Interviewer: The target is a response regulator from Pelagibacterium, possibly just one domain of it: MNVHYLPADAPILIIDDEFLVLWMLQDELQRLGFRSIHTASNVDSSLALVNDREFSFAFLDVNLGEQKSFPIAKVLQERGIPFAFVTGYGRAGLEGKFEETAVLHKPVSRAAIDEVVAIAH

The starting design is a 94-residue minibinder: SPSSRKPLTPEITERIARRAEEVVRELAPGSPEAPEIRRAYRELVEALGKPKKLPFSEETVFAALEMVRDSGDSGLLLRLLAAMVELLRREAAQ

The two are predicted to dock like this:
Amino acid sequence: MNVHYLPADAPILIIDDEFLVLWMLQDELQRLGFRSIHTASNVDSSLALVNDREFSFAFLDVNLGEQKSFPIAKVLQERGIPFAFVTGYGRAGLEGKFEETAVLHKPVSRAAIDEVVAIAH
Amino acid sequence: SPSSRKPLTPEITERIARRAEEVVRELAPGSPEAPEIRRAYRELVEALGKPKKLPFSEETVFAALEMVRDSGDSGLLLRLLAAMVELLRREAAQ
Repeated sequence: MNVHYLPADAPILIIDDEFLVLWMLQDELQRLGFRSIHTASNVDSSLALVNDREFSFAFLDVNLGEQKSFPIAKVLQERGIPFAFVTGYGRAGLEGKFEETAVLHKPVSRAAIDEVVAIAH
Repeated sequence: SPSSRKPLTPEITERIARRAEEVVRELAPGSPEAPEIRRAYRELVEALGKPKKLPFSEETVFAALEMVRDSGDSGLLLRLLAAMVELLRREAAQ
């Protein structure tokens, strides 16, 4: 399934502990037409959010302060929710995990977002 | 993302202000947002002098400025500058 064709109210999750990164991704997704964009900045609030509602796609920073986002990524995988990592450090920060998951370098472009969602399906 | 923020020094302040000014000079002329962009830039310079710590990673700021410059989108520039001002003011208020 191509996220580019999802309805405008399809819920998108963005997880990053840097507000400016959340702002940049949210702005780009809004320009692409998405109206249901949800953000969290730490592991506990992210897990609570994923537990409380469904998402059509997610963007995850690898590092959330001192913790990795891997617990959230694992839940998304188990539920079959497509997602991509967003990082300034590339795949090295994944420690050999999640080899099939797309990785975007920060800051993300509109074209990179489009390509990632096409790949996820 | 970084686990901690660096102290805000005059050197970091100057690097951010200089790069932001360069992007403003490239994108603001001829745009409908030019007056607002120049005001946001002045607010950014003023706000950069206030907090003890940078509320964002230095790398992220420069990457964001480069993305905005490459996009050619003056409206996006205005929104980035406004977001940076808000973050700096919030940090200074702590």

Where do they meet?

Designer: The target offers a helical face with nonpolar Leu20, Val21, Trp23 and Met24 beside charged Asp27. Nearby lie Pro107 and an acidic cluster of Asp17, Glu18 and Asp61. The binder covers the face with its third and fourth helices, while its N-terminus reaches the cluster. All structures and binding effects here are computed predictions, with no experimental measurement behind them.

Interviewer: What does the binder mutation Ser4Arg do?

Designer: Predicted binding is essentially unchanged. Neither side chain keeps a steady target contact from this loop, so the added charge finds no lasting partner. The starting design remains the running best.

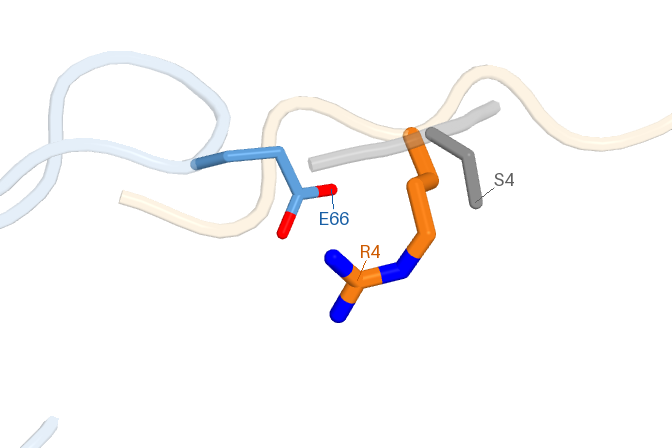
Ser4Arg near target Glu66, with the old side chain gray, the new one orange and target residues blue. In every panel, a dashed line is a polar contact in that particular model; the description keeps to bonds found in a majority of the models.

Interviewer: How about Glu59Ser with Ala64Gly?

Designer: That is a predicted loss. Both sit in the third helix, where Glu59 has no steady target contact and Ala64 rests against target Met24. The variant cannot be placed reliably on the target. Glycine removes a methyl group and can loosen a helix, but neither mutation can be blamed individually.

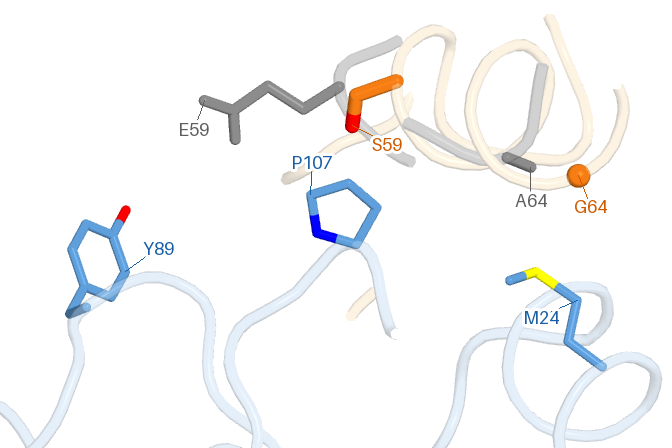
Ala64Gly and Glu59Ser, with target Met24, Tyr89 and Pro107.

Interviewer: And Arg79Lys with Leu80Ile?

Designer: The pair is predicted to diminish binding sharply. In the fourth helix, Arg79 forms a salt bridge with target Asp27, and Leu80 lies against target Trp23. No dependable binding arrangement emerges after the swap. Charge and hydrophobicity are preserved, so reach or shape may matter at one or both positions.

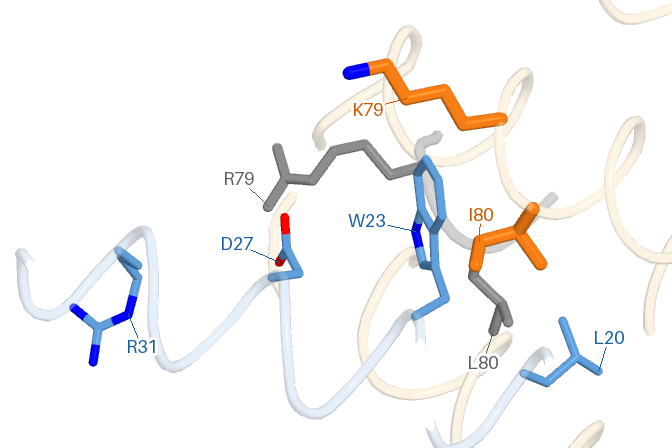
Leu80Ile and Arg79Lys, with target Leu20, Trp23, Asp27 and Arg31.

Interviewer: What about Ser3Ile with Leu87Ile?

Designer: Predicted binding holds level. Loop position 3 only grazes the target either way. In the fourth helix, Ile87 keeps leucine's contact with target Phe19 but gives up Leu20, and the binder's Ser1 loses some hydrogen bonding. Those contacts appear dispensable here.

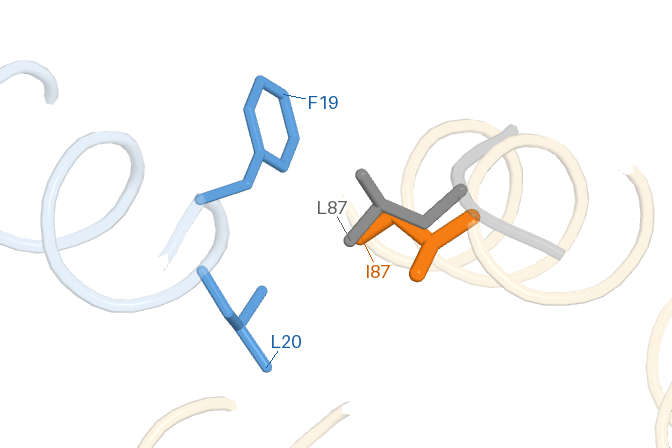
Leu87Ile, with target Phe19 and Leu20.

Interviewer: What happens with Pro2Phe?

Designer: There is no real predicted change. Pro2 sits against target Glu18, whereas the phenylalanine merely brushes target Gly65, so the ring finds little to cover. The binder's Ser57 also loses a hydrogen bond to Glu18.

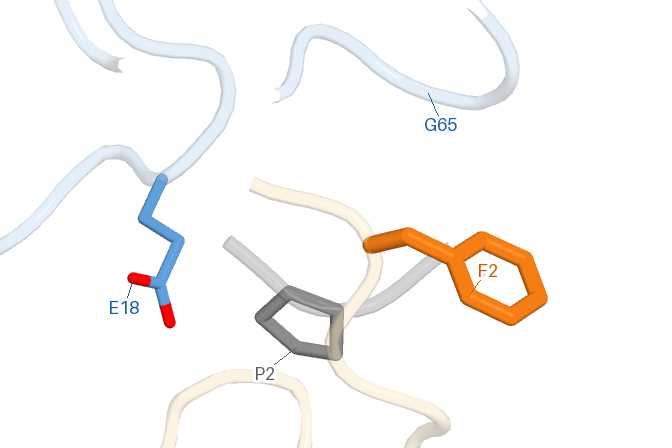
Pro2Phe, with target Glu18 and Gly65.

Interviewer: And Arg79Leu alone?

Designer: It gives a predicted loss. Leucine cannot replace the salt bridge to target Asp27, and the variant's placement becomes uncertain. As a lone mutation, it shows that Arg79 matters in the model, probably through that charge pairing.

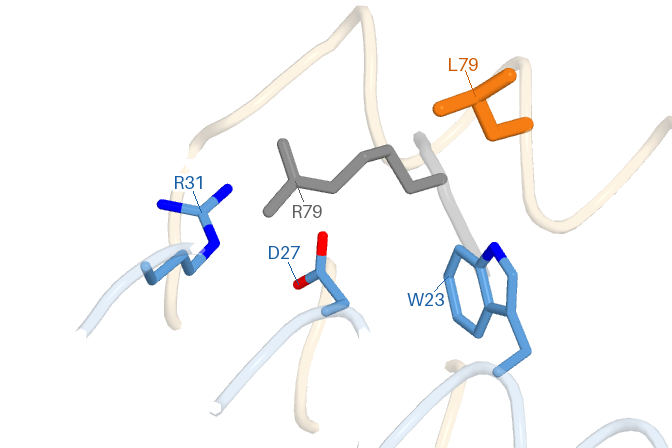
Arg79Leu, with target Trp23, Asp27 and Arg31.

Interviewer: How does Ser1Thr with Leu76Lys fare?

Designer: About the same as the running best, by prediction. Thr1 still hydrogen-bonds to target Asp61 and adds Lys106, but lets go of Asp17, Glu18 and Asn63. Lys76, in the fourth helix, trades leucine's contact with target Trp23 for a salt bridge to Asp27. These exchanges may cancel out.

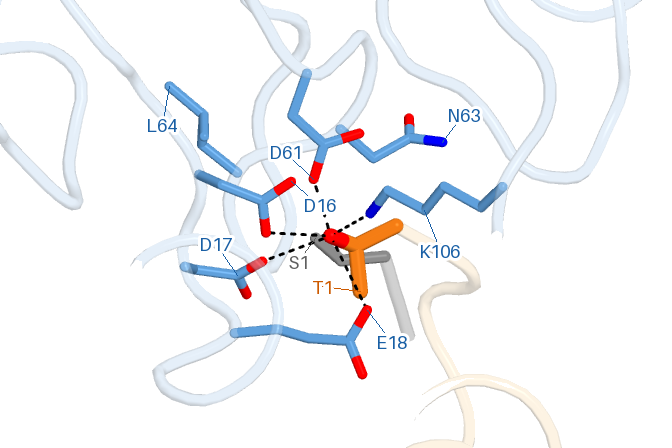
Ser1Thr, with target residues including Asp17, Asp61, Asn63 and Lys106.

Interviewer: What does Leu87Met do?

Designer: It leaves predicted binding where it is. Methionine covers target Phe19 and Leu20 just as leucine does, suggesting that this patch accepts differently shaped nonpolar side chains.

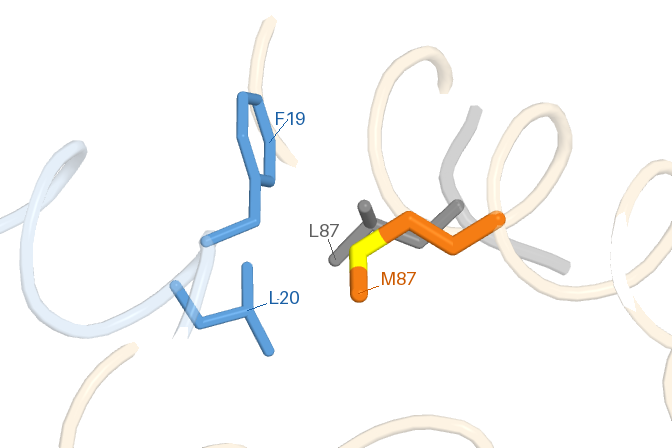
Leu87Met, with target Phe19 and Leu20.

Interviewer: And Ser57Asn?

Designer: The prediction is neutral. Ser57, in the loop before the third helix, hydrogen-bonds to target Glu18 through its side chain and backbone. Asparagine makes only glancing contact, so those bonds seem to contribute little overall.

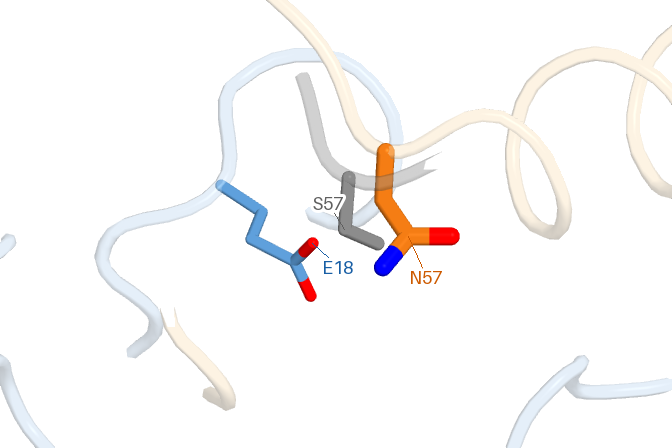
Ser57Asn, with target Glu18.

Interviewer: What about Ala83Lys?

Designer: This mutation is predicted to boost binding. Ala83, in the fourth helix, has no steady target contact, but lysine reaches target Trp23. Its long hydrocarbon stem can lie along an aromatic ring while its charge stays exposed, which may explain the benefit. A salt bridge also appears between binder Asp73 and target Arg110. This variant becomes the running best.

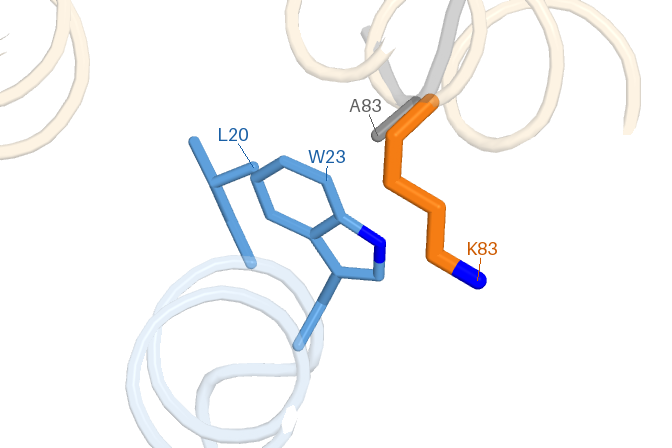
Ala83Lys, with target Leu20 and Trp23.

Interviewer: On that background, what does Ala64Lys do?

Designer: It brings a large predicted loss. Alanine fits against target Met24, and with lysine the model finds no convincing placement. A long, charged side chain probably crowds this largely nonpolar spot.

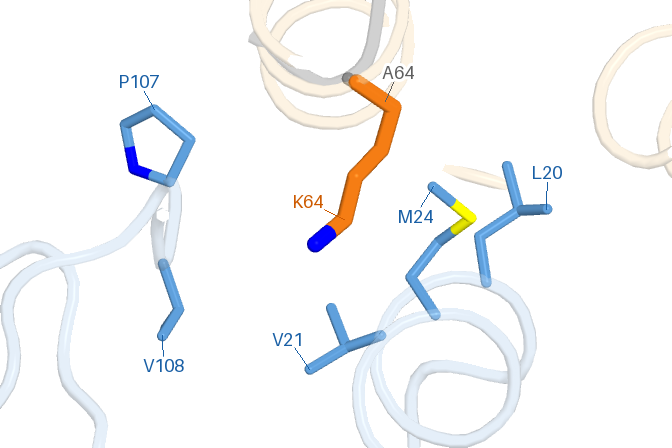
Ala64Lys, with target Leu20, Val21, Met24, Pro107 and Val108.

Interviewer: And Ser1His with Met67Trp?

Designer: Together they make little predicted difference. His1 abandons serine's contacts with the acidic cluster for a backbone hydrogen bond to target Tyr89. Trp67, in the third helix, keeps methionine's contact with target Met24 and extends to Glu28, Arg110 and Ile113. Meanwhile, binder Asp73 loses its salt bridge, so the wider coverage may be offset.

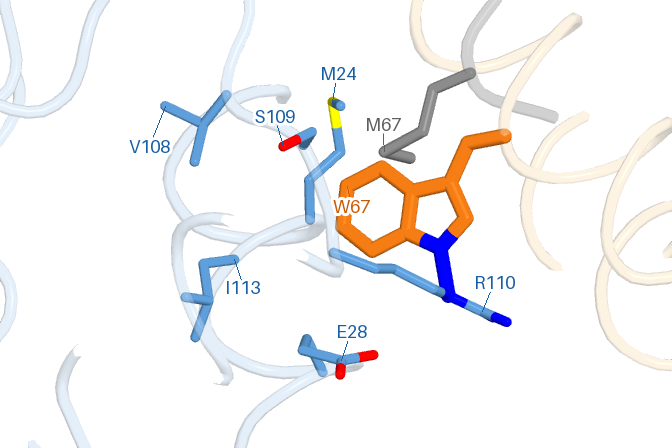
Met67Trp, with target residues including Met24, Glu28, Arg110 and Ile113.

Interviewer: How about Gly30Arg?

Designer: Predicted binding barely moves. This loop position lies away from the target, and neither residue makes a steady contact.

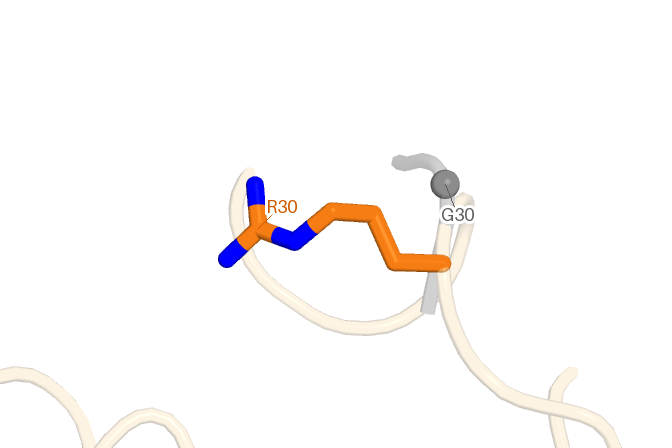
Gly30Arg, with no target residue close enough to draw.

Interviewer: What happens with Ala64Gly and Val68Ala?

Designer: The result is a large predicted gain, making this the running best. Both mutations trim the third helix. Gly64 only skims target Met24 and Pro107, and position 68 has no steady contact before or after. Elsewhere, binder Thr60 picks up target Glu18, Met67 shifts from Met24 to Pro107, and Ser1 gains a hydrogen bond to Asp16. Binder Leu80 leaves Trp23, and Asp73 loses its salt bridge.

Smaller side chains may let the helix settle differently. However, Ala64Gly also appears in the earlier predicted loss with Glu59Ser, before Lys83 is present, so the credit belongs to this pair in this background.

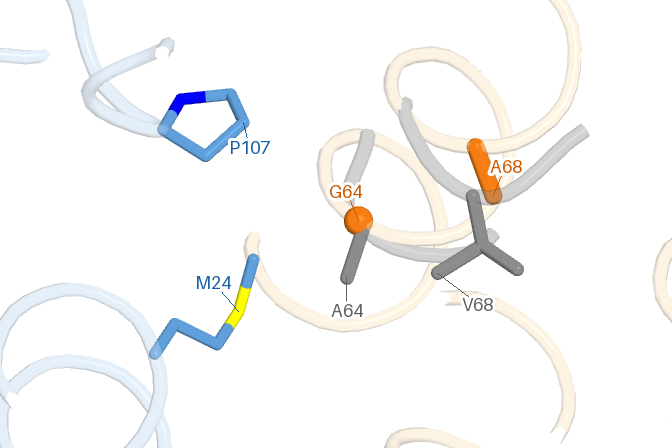
Ala64Gly and Val68Ala, with target Met24 and Pro107.

Interviewer: And Arg19Ala?

Designer: No meaningful change is predicted. Position 19, in the binder's first helix, has no steady target contact with either side chain. Ser1 loses its bond to target Asp16 at no apparent cost.

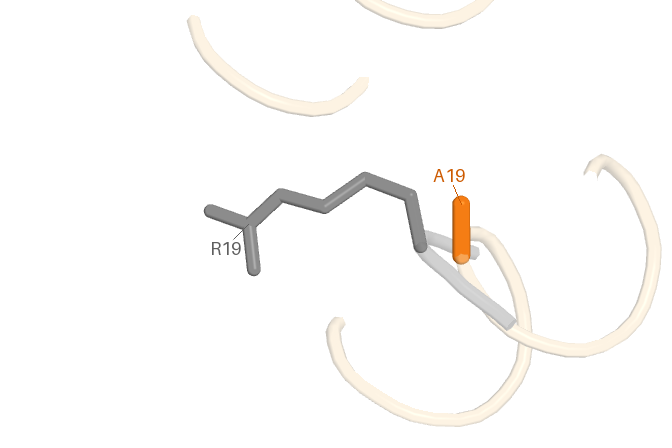
Arg19Ala, with no target residue close enough to draw.

Interviewer: What about Ala63Leu with Arg79Ile?

Designer: They are predicted to diminish binding greatly. Ala63, in the third helix, sits against target Pro107. Arg79 lies along target Trp23, Asp27 and Arg31, keeping its salt bridge despite Arg31's like charge. The variant has no trustworthy placement. Removing the bridge is a likely cause, as with Arg79Leu, though extra bulk at 63 may contribute.

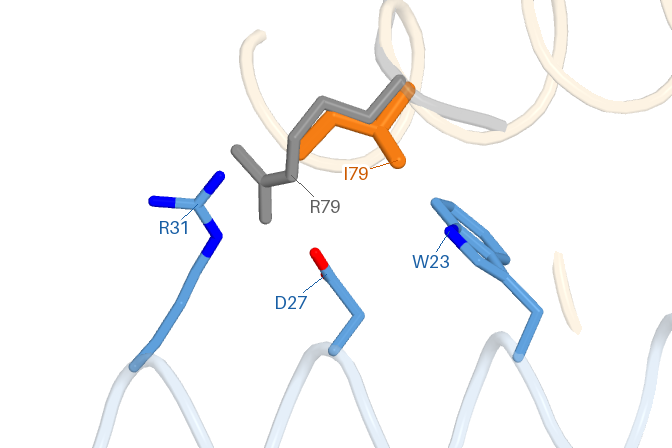
Arg79Ile laid onto the earlier design's pose, with target Trp23, Asp27 and Arg31.

Interviewer: And Ala63Tyr?

Designer: A predicted loss follows. Tyrosine still contacts target Pro107, but binder Met67 no longer does, while Leu80 returns to target Trp23. The ring may push the binder partway back toward its earlier fit.

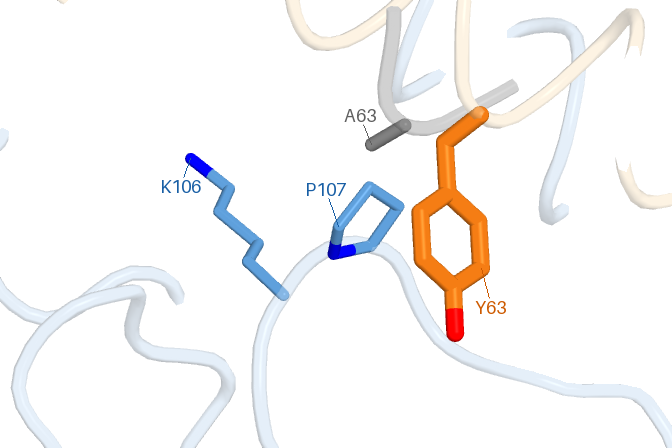
Ala63Tyr, with target Lys106 and Pro107.

Interviewer: How does Ser3Ala with Leu76Phe fare?

Designer: Predicted binding stays about even. Position 3 remains marginal. Phe76 packs against target Trp23 and Asp27, where leucine now only grazes Asp27 and Glu28, and binder Asp73 regains its salt bridge. But Ser1 loses bonds to target Asp16 and Lys106, and Met67 leaves Pro107, perhaps balancing the additions.

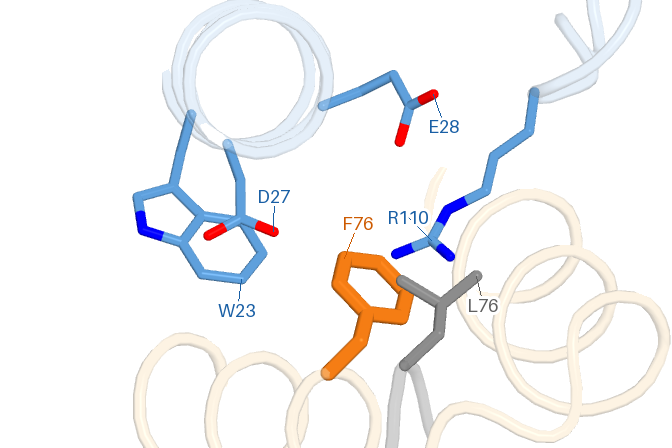
Leu76Phe, with target Trp23, Asp27, Glu28 and Arg110.

Interviewer: Which design comes out best overall?

Designer: The one carrying Ala83Lys, Ala64Gly and Val68Ala, with a confidently modelled interface and a large predicted gain over the start: SPSSRKPLTPEITERIARRAEEVVRELAPGSPEAPEIRRAYRELVEALGKPKKLPFSEETVFAGLEMARDSGDSGLLLRLLAKMVELLRREAAQ

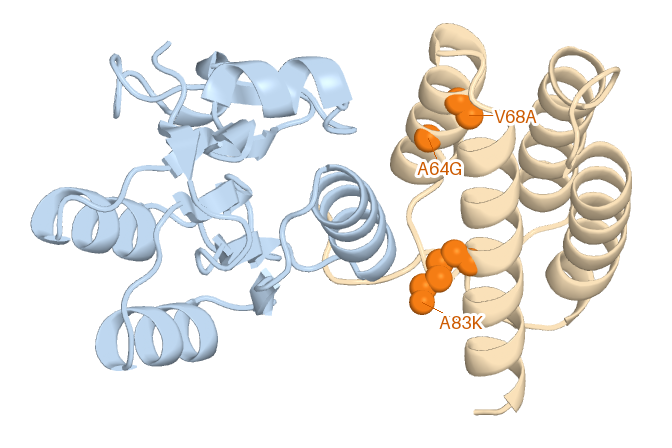
The final complex, with the target pale blue, the binder pale orange and side chains that differ from the start as orange spheres.

Interviewer: So what does this target want from a binder?

Designer: The predictions favor arginine at binder position 79, paired with target Asp27, and lysine at 83 against target Trp23. They also favor a low-profile third helix, with alanine at 63 against target Pro107 and glycine at 64 combined with alanine at 68. Binder Thr60 then covers target Glu18, Leu20 and Val21, while Met67 meets Pro107 and Ser109.

Binder Phe56 and Leu87 add nonpolar cover for target Leu20, and 87 also accepts methionine. Ser1 and Ser57 hydrogen-bond to the target's acidic cluster, though both appear replaceable. The predictions argue against replacing Arg79, putting lysine at 64 or adding bulk at 63, and extra contacts alone do not guarantee a predicted gain.